Researcher: The target is bacterioferritin from Methanosarcina: MKGNEKMIEHLNARLAEELTAINQYFVHAEMCEDWNYKRLGEVVEKRAITEMKHAEKLIERILFLEGRPIVSNLNEITIGSFVPEMHENDRRAEEGAIKGYNESIRLASEIGDNDTKSLLESILKEETEHIDWIEAQLDQISHIGIQNYLAQQIYE

The starting binder is a 65-residue minibinder: QDDDRDDDDVYIDIAAVFARFPEELRRRIRKNGGDDDDIDEILARVAEKIAAYFMKRIEERRKRR

Structure prediction before any mutation:
């Protein structure tokens, strides 16, 4: 089915964001593993895998609309040098994604592409869950201190 | 179906891009003045995991058809 050109452009913009997040979150997960915060690393790795599933859904939709998925375009990757900076950089990435998905959802609604709108809304809900979790981590660091927070991240 | 084959081509392209991605990301980090020795090893492991994920997804899609 031939899709709206602007909608395909938006889907490719979201795909670039997802591919960027996959890299950033996997790097952070591996850094947590190297620091021996294995519990934290496991959670961040699961988030990276979720972003890979989002990328697959976007690619599938672009192809259905007879668009061309662009997979070589990446946005800026921001790597933290320690856990609070990692969380803040990831929070900004999720905030940017939420803004982007809201813009694309608005377009899908305007052109009456309800299947694209529904797909993007389902992804947006998961991005909202991601930022909520990250903000909870930053709040925990604020309340119990970085040393106590990191002690909980080693095992179990 | 041809639709499944089109999806596989994109996944192959993703796997190929991410297999080469550590070189490009390393270049960007060095240009910004970062310390890159530990980062290089991490990027190689990340690239391997991402490529393996998408190659596995290709294999799973081929088994369904």
């Amino acid at each position: 089915m031939k899709g709206n050109e602007k909608m395909i452009e938006h889907l490719n913009a979201r795909l670039a964001e997802e591919l960027t997040a996959i890299n950033q979150y996997f790097v952070h997960a591996e850094m947590c593993e190297d620091w021996n915060y294995k519990r934290l690393g496991e959670v961040v790795e699961k988030r990276a895998i979720t972003e890979m599933k989002h990328a697959e859904k976007l690619i599938e939709r672009i192809l259905f609309l007879e668009g061309r998925p662009i997979v070589s375009n990446l946005n800026e990757i921001t790597i933290g040098s320690f856990v609070p900076e990692m969380h803040e950089n990831d929070r900004r990435a999720e905030e940017g994604a939420i803004k982007g998905y809201n813009e694309s959802i608005r377009l899908a609604s305007e052109i009456g592409d309800n299947d694209t709108k529904s797909l993007l809304e389902s992804i947006l809900k998961e991005e909202t869950e991601h930022i909520d979790w990250i903000e909870a981590q930053l709040d925990q660091i604020s309340h119990i201190g970085i040393q106590n927070y990191l002690a909980q991240q080693i095992y179990e | 179906q041809d639709d499944d084959r089109d999806d596989d081509d994109v996944y192959i392209d993703i796997a190929a891009v991410f297999a080469r991605f550590p070189e490009e990301l390393r270049r960007r980090i060095r240009k910004n003045g970062g310390d890159d020795d530990d980062i290089d090893e991490i990027l190689a492991r990340v690239a391997e995991k991402i490529a393996a994920y998408f190659m596995k997804r290709i294999e799973e899609r081929r088994k369904r058809r």

Where does it sit?

Modeller: Its first helix lies along target Leu19, Ile59, Leu63 and Val71, and its second reaches target Ile77. The third covers target Ile22, Phe26, Val27 and Met52, with salt bridges to Glu30, Asp34, Glu45 and Glu56. All structures and binding outcomes here are computed, not measured.

Researcher: With that binder as the reference, what comes of changing its isoleucine 50 to alanine and tyrosine 53 to isoleucine?

Modeller: Predicted affinity falls. In the reference, Ile50 rests on target Ile22 and Phe26, while Tyr53 touches target Met52 and hydrogen-bonds to Glu56. The variant cannot be placed reliably, but less hydrophobic bulk and a missing hydroxyl are both plausible costs.

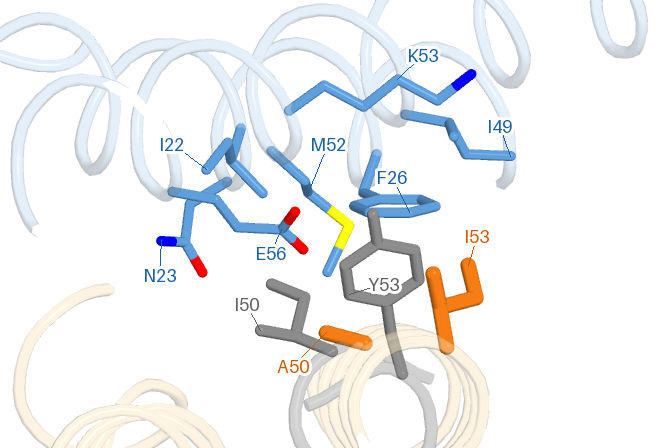
Binder positions 50 and 53, changed to alanine and isoleucine, near target Phe26 and Glu56, with old side chains gray, new ones orange and target residues blue. Here and below, any dashes link polar atoms that lie close in one sampled model; the discussion ignores those that don't recur across predictions.

Researcher: And phenylalanine 18 to serine, with valine 46 to leucine?

Modeller: This also lowers predicted affinity and leaves the pose uncertain. Phe18 normally meets target Leu19, and Val46 sits against target Phe26 and Val27. Serine may be too polar, or leucine the wrong shape.

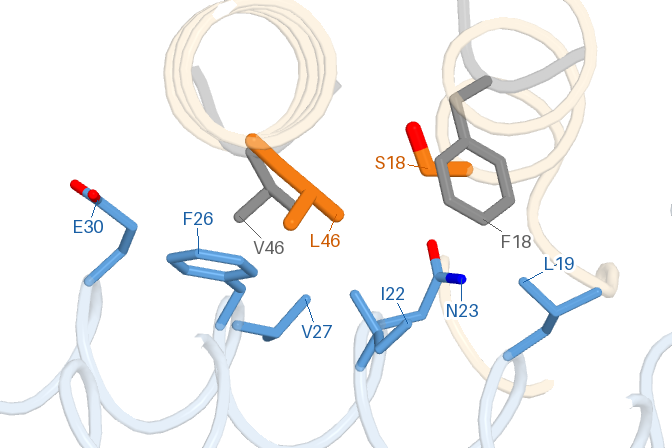
Serine at binder position 18 and leucine at 46, near target Leu19, Phe26 and Val27.

Researcher: What about isoleucine 14 to arginine and arginine 45 to glutamine?

Modeller: Predicted affinity falls sharply, with no dependable pose. The first replacement puts a charge where Ile14 touches hydrophobic target Val71. The second removes the charge that pairs with target Glu30 and Asp34. Either could be responsible.

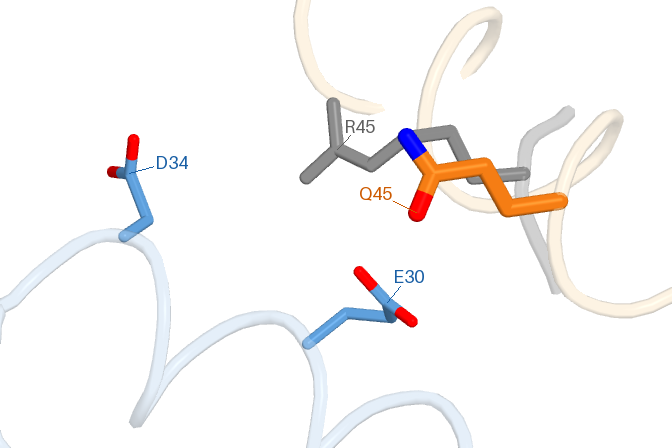
Arginine 45 to glutamine, beside target Glu30 and Asp34.

Researcher: The next step changes aspartate 7 to isoleucine and valine 17 to leucine.

Modeller: Predicted affinity rises greatly, and this becomes the reference. Position 7 still meets target Leu63, now with a hydrocarbon side chain in place of a carboxylate, probably a better match. Position 17 shifts from target Val71 to Leu74, and binder Ile14 picks up target Leu19. The two replacements share the credit.

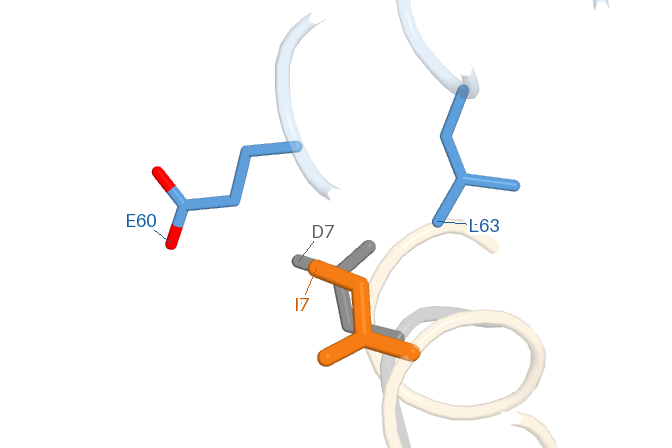
Aspartate 7 to isoleucine, beside target Glu60 and Leu63.

Researcher: How about tyrosine 11 to valine, arginine 28 to methionine, arginine 45 to isoleucine and arginine 57 to histidine?

Modeller: There is a large fall in predicted affinity. Val11 only grazes target Glu56, where tyrosine makes a hydrogen bond. Met28 trades a hydrogen bond to target Leu74's backbone for contact with Ile77. Ile45 cannot form salt bridges with target Glu30 and Asp34, and His57 offers target Glu56 a hydrogen bond instead of one. Weaker pairing with these acids is a likely cause.

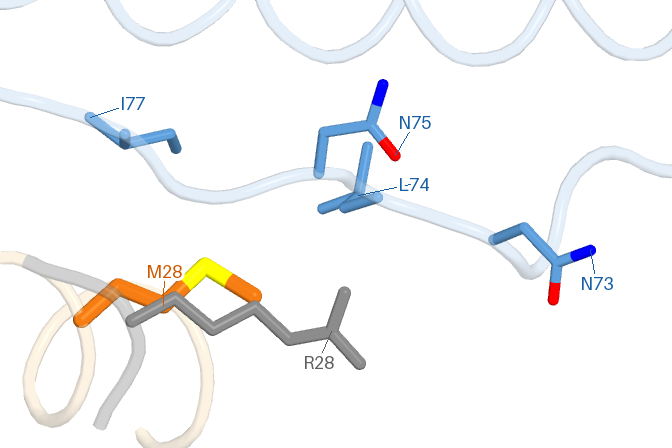
Arginine 28 to methionine, near target Leu74 and Ile77.

Researcher: Then aspartate 13 to glutamate and phenylalanine 18 to valine?

Modeller: Predicted affinity rises, so both carry forward. One extra methylene lets Glu13 lie against target Val71, which aspartate hardly reaches. Val18 gives up the ring's contacts with target Leu19 and Asn23, and binder Ile14 loses Leu19 too. The contacts only partly explain the gain, but the ring appears dispensable.

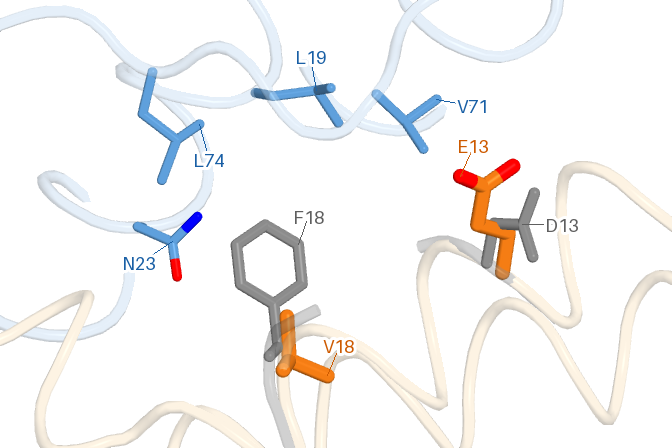
Glutamate at binder position 13 and valine at 18, near target Leu19, Asn23 and Val71.

Researcher: Take aspartate 6 to leucine, glutamate 13 to glutamine, arginine 45 to glutamate and tyrosine 53 to tryptophan.

Modeller: That set makes predicted affinity fall. Leu6 keeps the contact with target Leu63, but Gln13 scarcely meets target Val71. Trp53 adds target Lys53 while losing the hydrogen bond to Glu56. Glu45 puts a negative charge beside target Glu30, where repulsion probably replaces attraction.

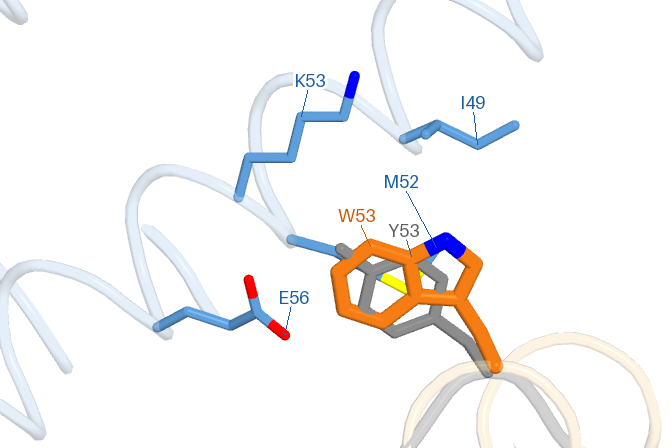
Tyrosine 53 to tryptophan, beside target Met52, Lys53 and Glu56.

Researcher: What do isoleucine 14 to phenylalanine and leucine 17 to valine do?

Modeller: Predicted affinity falls. Phe14 reaches target Leu19 as well as Val71. However, Leu17 touches both target Val71 and Ser72 in the current reference, and valine keeps only Ser72. Binder Phe54 also leaves target Met52. The ring may shift the fit, or valine may be too short.

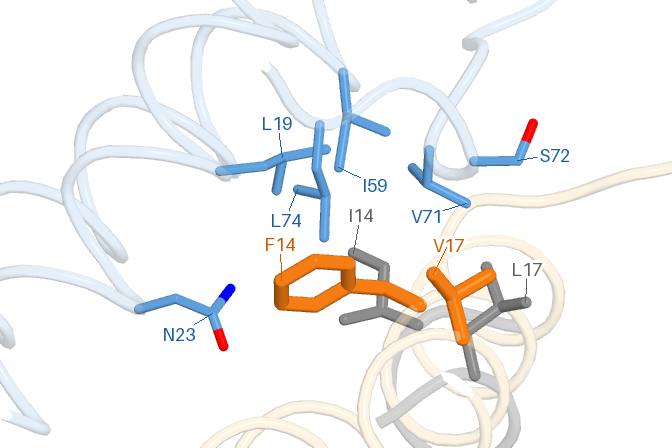
Phenylalanine at binder position 14 and valine at 17, near target Leu19, Val71 and Ser72.

Researcher: And aspartate 3 to phenylalanine, isoleucine 7 to asparagine, valine 10 to methionine and arginine 30 to tyrosine?

Modeller: Predicted affinity falls steeply. Phe3 finds target Leu63, and Met10 retains target Ile59 and Pro69. But Asn7 nearly loses isoleucine's contacts with target Glu60 and Leu63, and Tyr30 lacks the earlier backbone hydrogen bond to target Ile77. Position 7 may need to be hydrophobic, though this step does not isolate it.

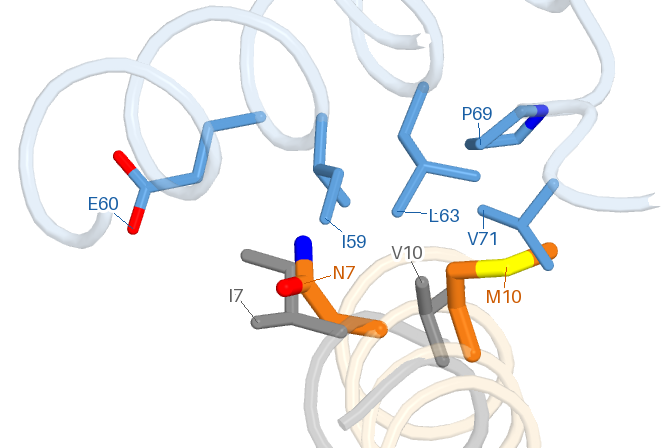
Asparagine at binder position 7 and methionine at 10, near target Ile59, Leu63 and Pro69.

Researcher: Now tyrosine 11 to arginine, with asparagine 32 to tryptophan?

Modeller: Predicted affinity is essentially unchanged, and the reference stays. Arg11 forms a salt bridge with target Glu56, perhaps compensating for tyrosine's hydrogen bond and its contact with Ile59. Trp32 gives up a hydrogen bond to target Glu85 and merely brushes Met31.

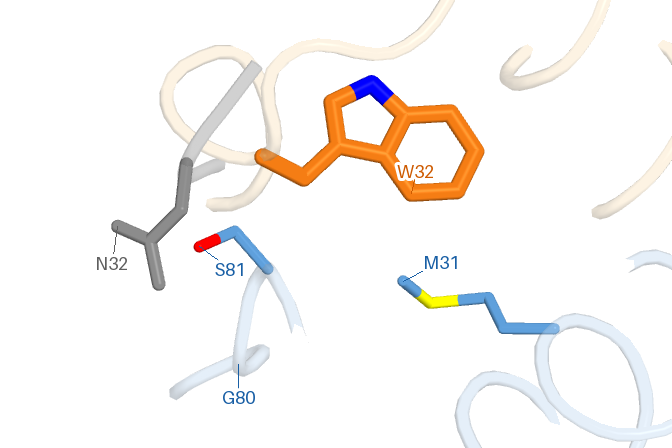
Asparagine 32 to tryptophan, near target Met31 and Ser81, with the old binder overlaid on the new pose.

Researcher: What follows from aspartate 3 to methionine, arginine 28 to leucine, isoleucine 29 to leucine and asparagine 32 to isoleucine?

Modeller: A rise in predicted affinity makes this the new reference. Met3 reaches target Leu63 and Phe64, where aspartate has no lasting contact. Leu28 lies on target Ile77 and Ile79, the earlier partners of position 29, while Leu29 moves to target Val27. Ile32 meets target Ser81. Hydrogen bonds to target Leu74, Ile77 and Glu85 disappear, so broader hydrophobic contact seems to outweigh them.

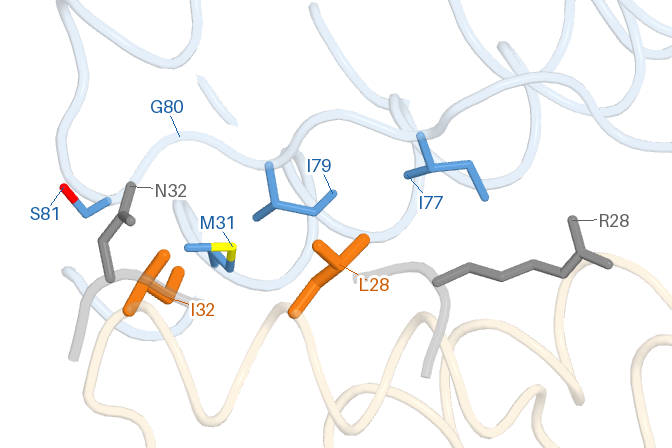
Leucine at binder position 28 and isoleucine at 32, near target Ile77, Ile79 and Ser81, with the old binder overlaid on the new pose.

Researcher: How about valine 10 to alanine and arginine 20 to alanine?

Modeller: Predicted affinity holds about level, so neither is kept. Ala10 retains target Ile59 but loses Pro69, while binder Ile14 regains target Leu19. Position 20, in a loop, has no persistent partner either way.

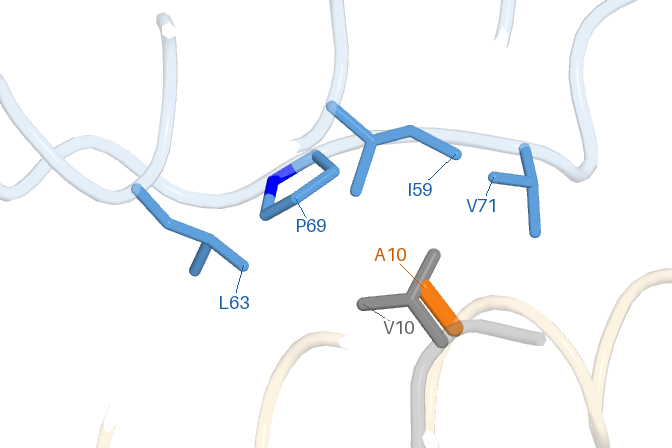
Valine 10 to alanine, near target Ile59 and Pro69.

Researcher: And leucine 17 to arginine, with arginine 57 to lysine?

Modeller: Again predicted affinity hardly moves, and the reference stands. Arg17 keeps target Val71 and Ser72, presumably using its long hydrocarbon stem much as leucine would. Lys57 still touches target Glu56 without the salt bridge, and binder Tyr11 loses its hydrogen bond there, so those links seem to allow some slack.

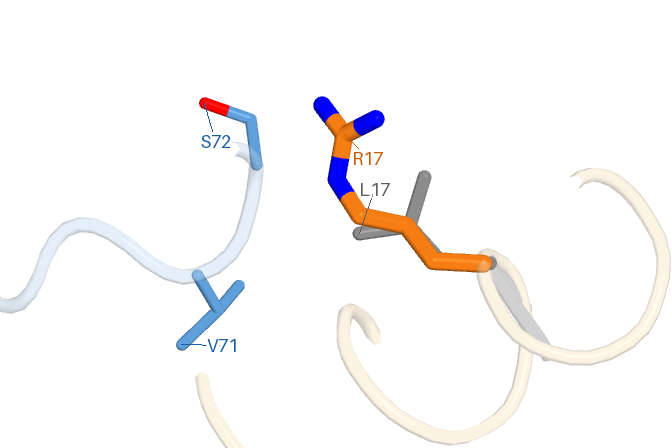
Leucine 17 to arginine, beside target Val71 and Ser72.

Researcher: Consider leucine 17 to alanine, leucine 28 to tryptophan, isoleucine 42 to threonine and arginine 45 to tyrosine.

Modeller: Predicted affinity falls. Ala17 loses target Val71 and Ser72, consistent with a need for length. Trp28 hydrogen-bonds to target Ile77's backbone and touches Thr78 and Ile79. Thr42 loosens the contact with target Glu30, and Tyr45 forfeits both salt bridges. Binder Lys49 loses its bridge to Glu30 as well, leaving that acid poorly matched.

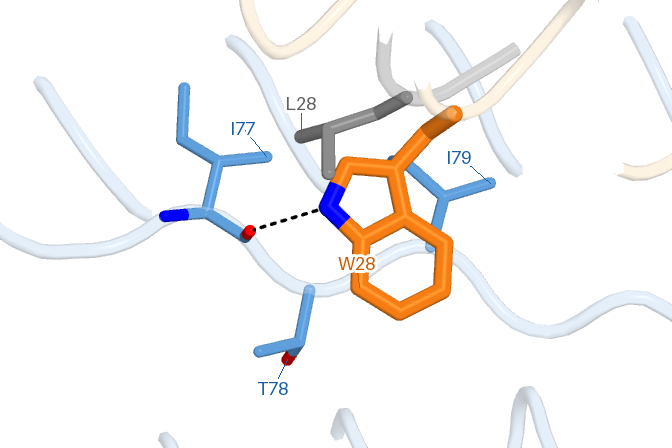
Leucine 28 to tryptophan, beside target Ile77, Thr78 and Ile79.

Researcher: What of glutamate 13 to aspartate, leucine 28 to histidine, isoleucine 50 to arginine and arginine 57 to glutamate?

Modeller: Predicted affinity falls a long way, and no trustworthy pose emerges. Judging from the reference, Arg50 would push a charge among target Ile22, Phe26 and Met52, and Glu57 would face the like-charged target Glu56. Asp13 shortens the reach toward target Val71, and His28 is more polar against target Ile77 and Ile79.

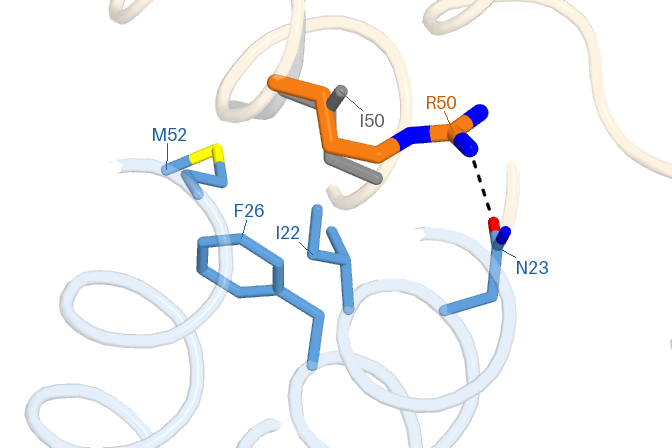
Isoleucine 50 to arginine, near target Ile22, Phe26 and Met52.

Researcher: And glutamate 13 to lysine, with valine 46 to asparagine?

Modeller: The fall in predicted affinity is large. Lys13 still touches target Val71, though with the opposite charge. Asn46 keeps target Phe26 but loses Val27, as does binder Leu29. A polar amide probably suits that hydrophobic patch poorly, but the charge reversal may contribute.

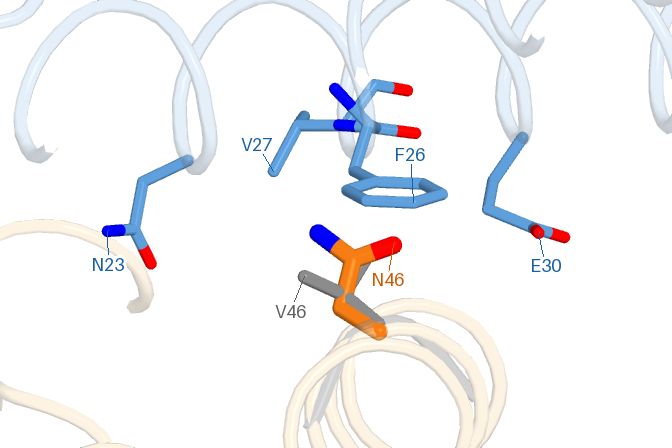
Valine 46 to asparagine, beside target Phe26 and Val27.

Researcher: Which design comes out best overall?

Modeller: The current reference, with a confidently modelled interface and predicted affinity far above the start. It carries Met3, Ile7, Glu13, Leu17, Val18, Leu28, Leu29 and Ile32: QDMDRDIDDVYIEIAALVARFPEELRRLLRKIGGDDDDIDEILARVAEKIAAYFMKRIEERRKRR

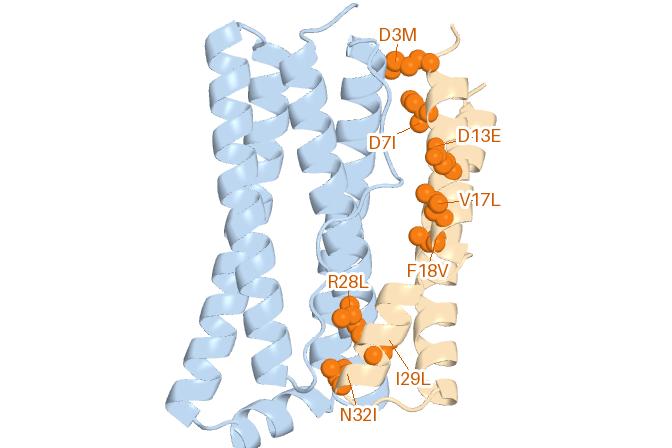
The final complex, with the target pale blue, the binder pale orange and side chains that differ from the start as orange spheres.

Researcher: So what does this target want from a binder?

Modeller: Replacements come in groups, so single-position preferences are inferences. The predictions favor hydrophobic binder residues at 3 and 7 against target Leu63, and a long side chain at 17 by target Val71 and Ser72, with Glu13 and Ile14 alongside. They favor aliphatic residues at 28, 29 and 32, spanning target Val27, Ile77, Ile79 and Ser81, and keeping Val46 and Ile50 over target Phe26.

Around those patches, they favor binder Arg45 and Lys49 facing the acids around target Glu30, and hydrogen-bond donors or positive charges at 11, 53 and 57 near target Glu56. Every variant lacking Arg45 has lower predicted affinity. Positions 10 and 20 look tolerant of alanine. The predictions argue against negative charges facing the target's acids, polar residues at 7, 14, 46 or 50, and a short side chain at 17.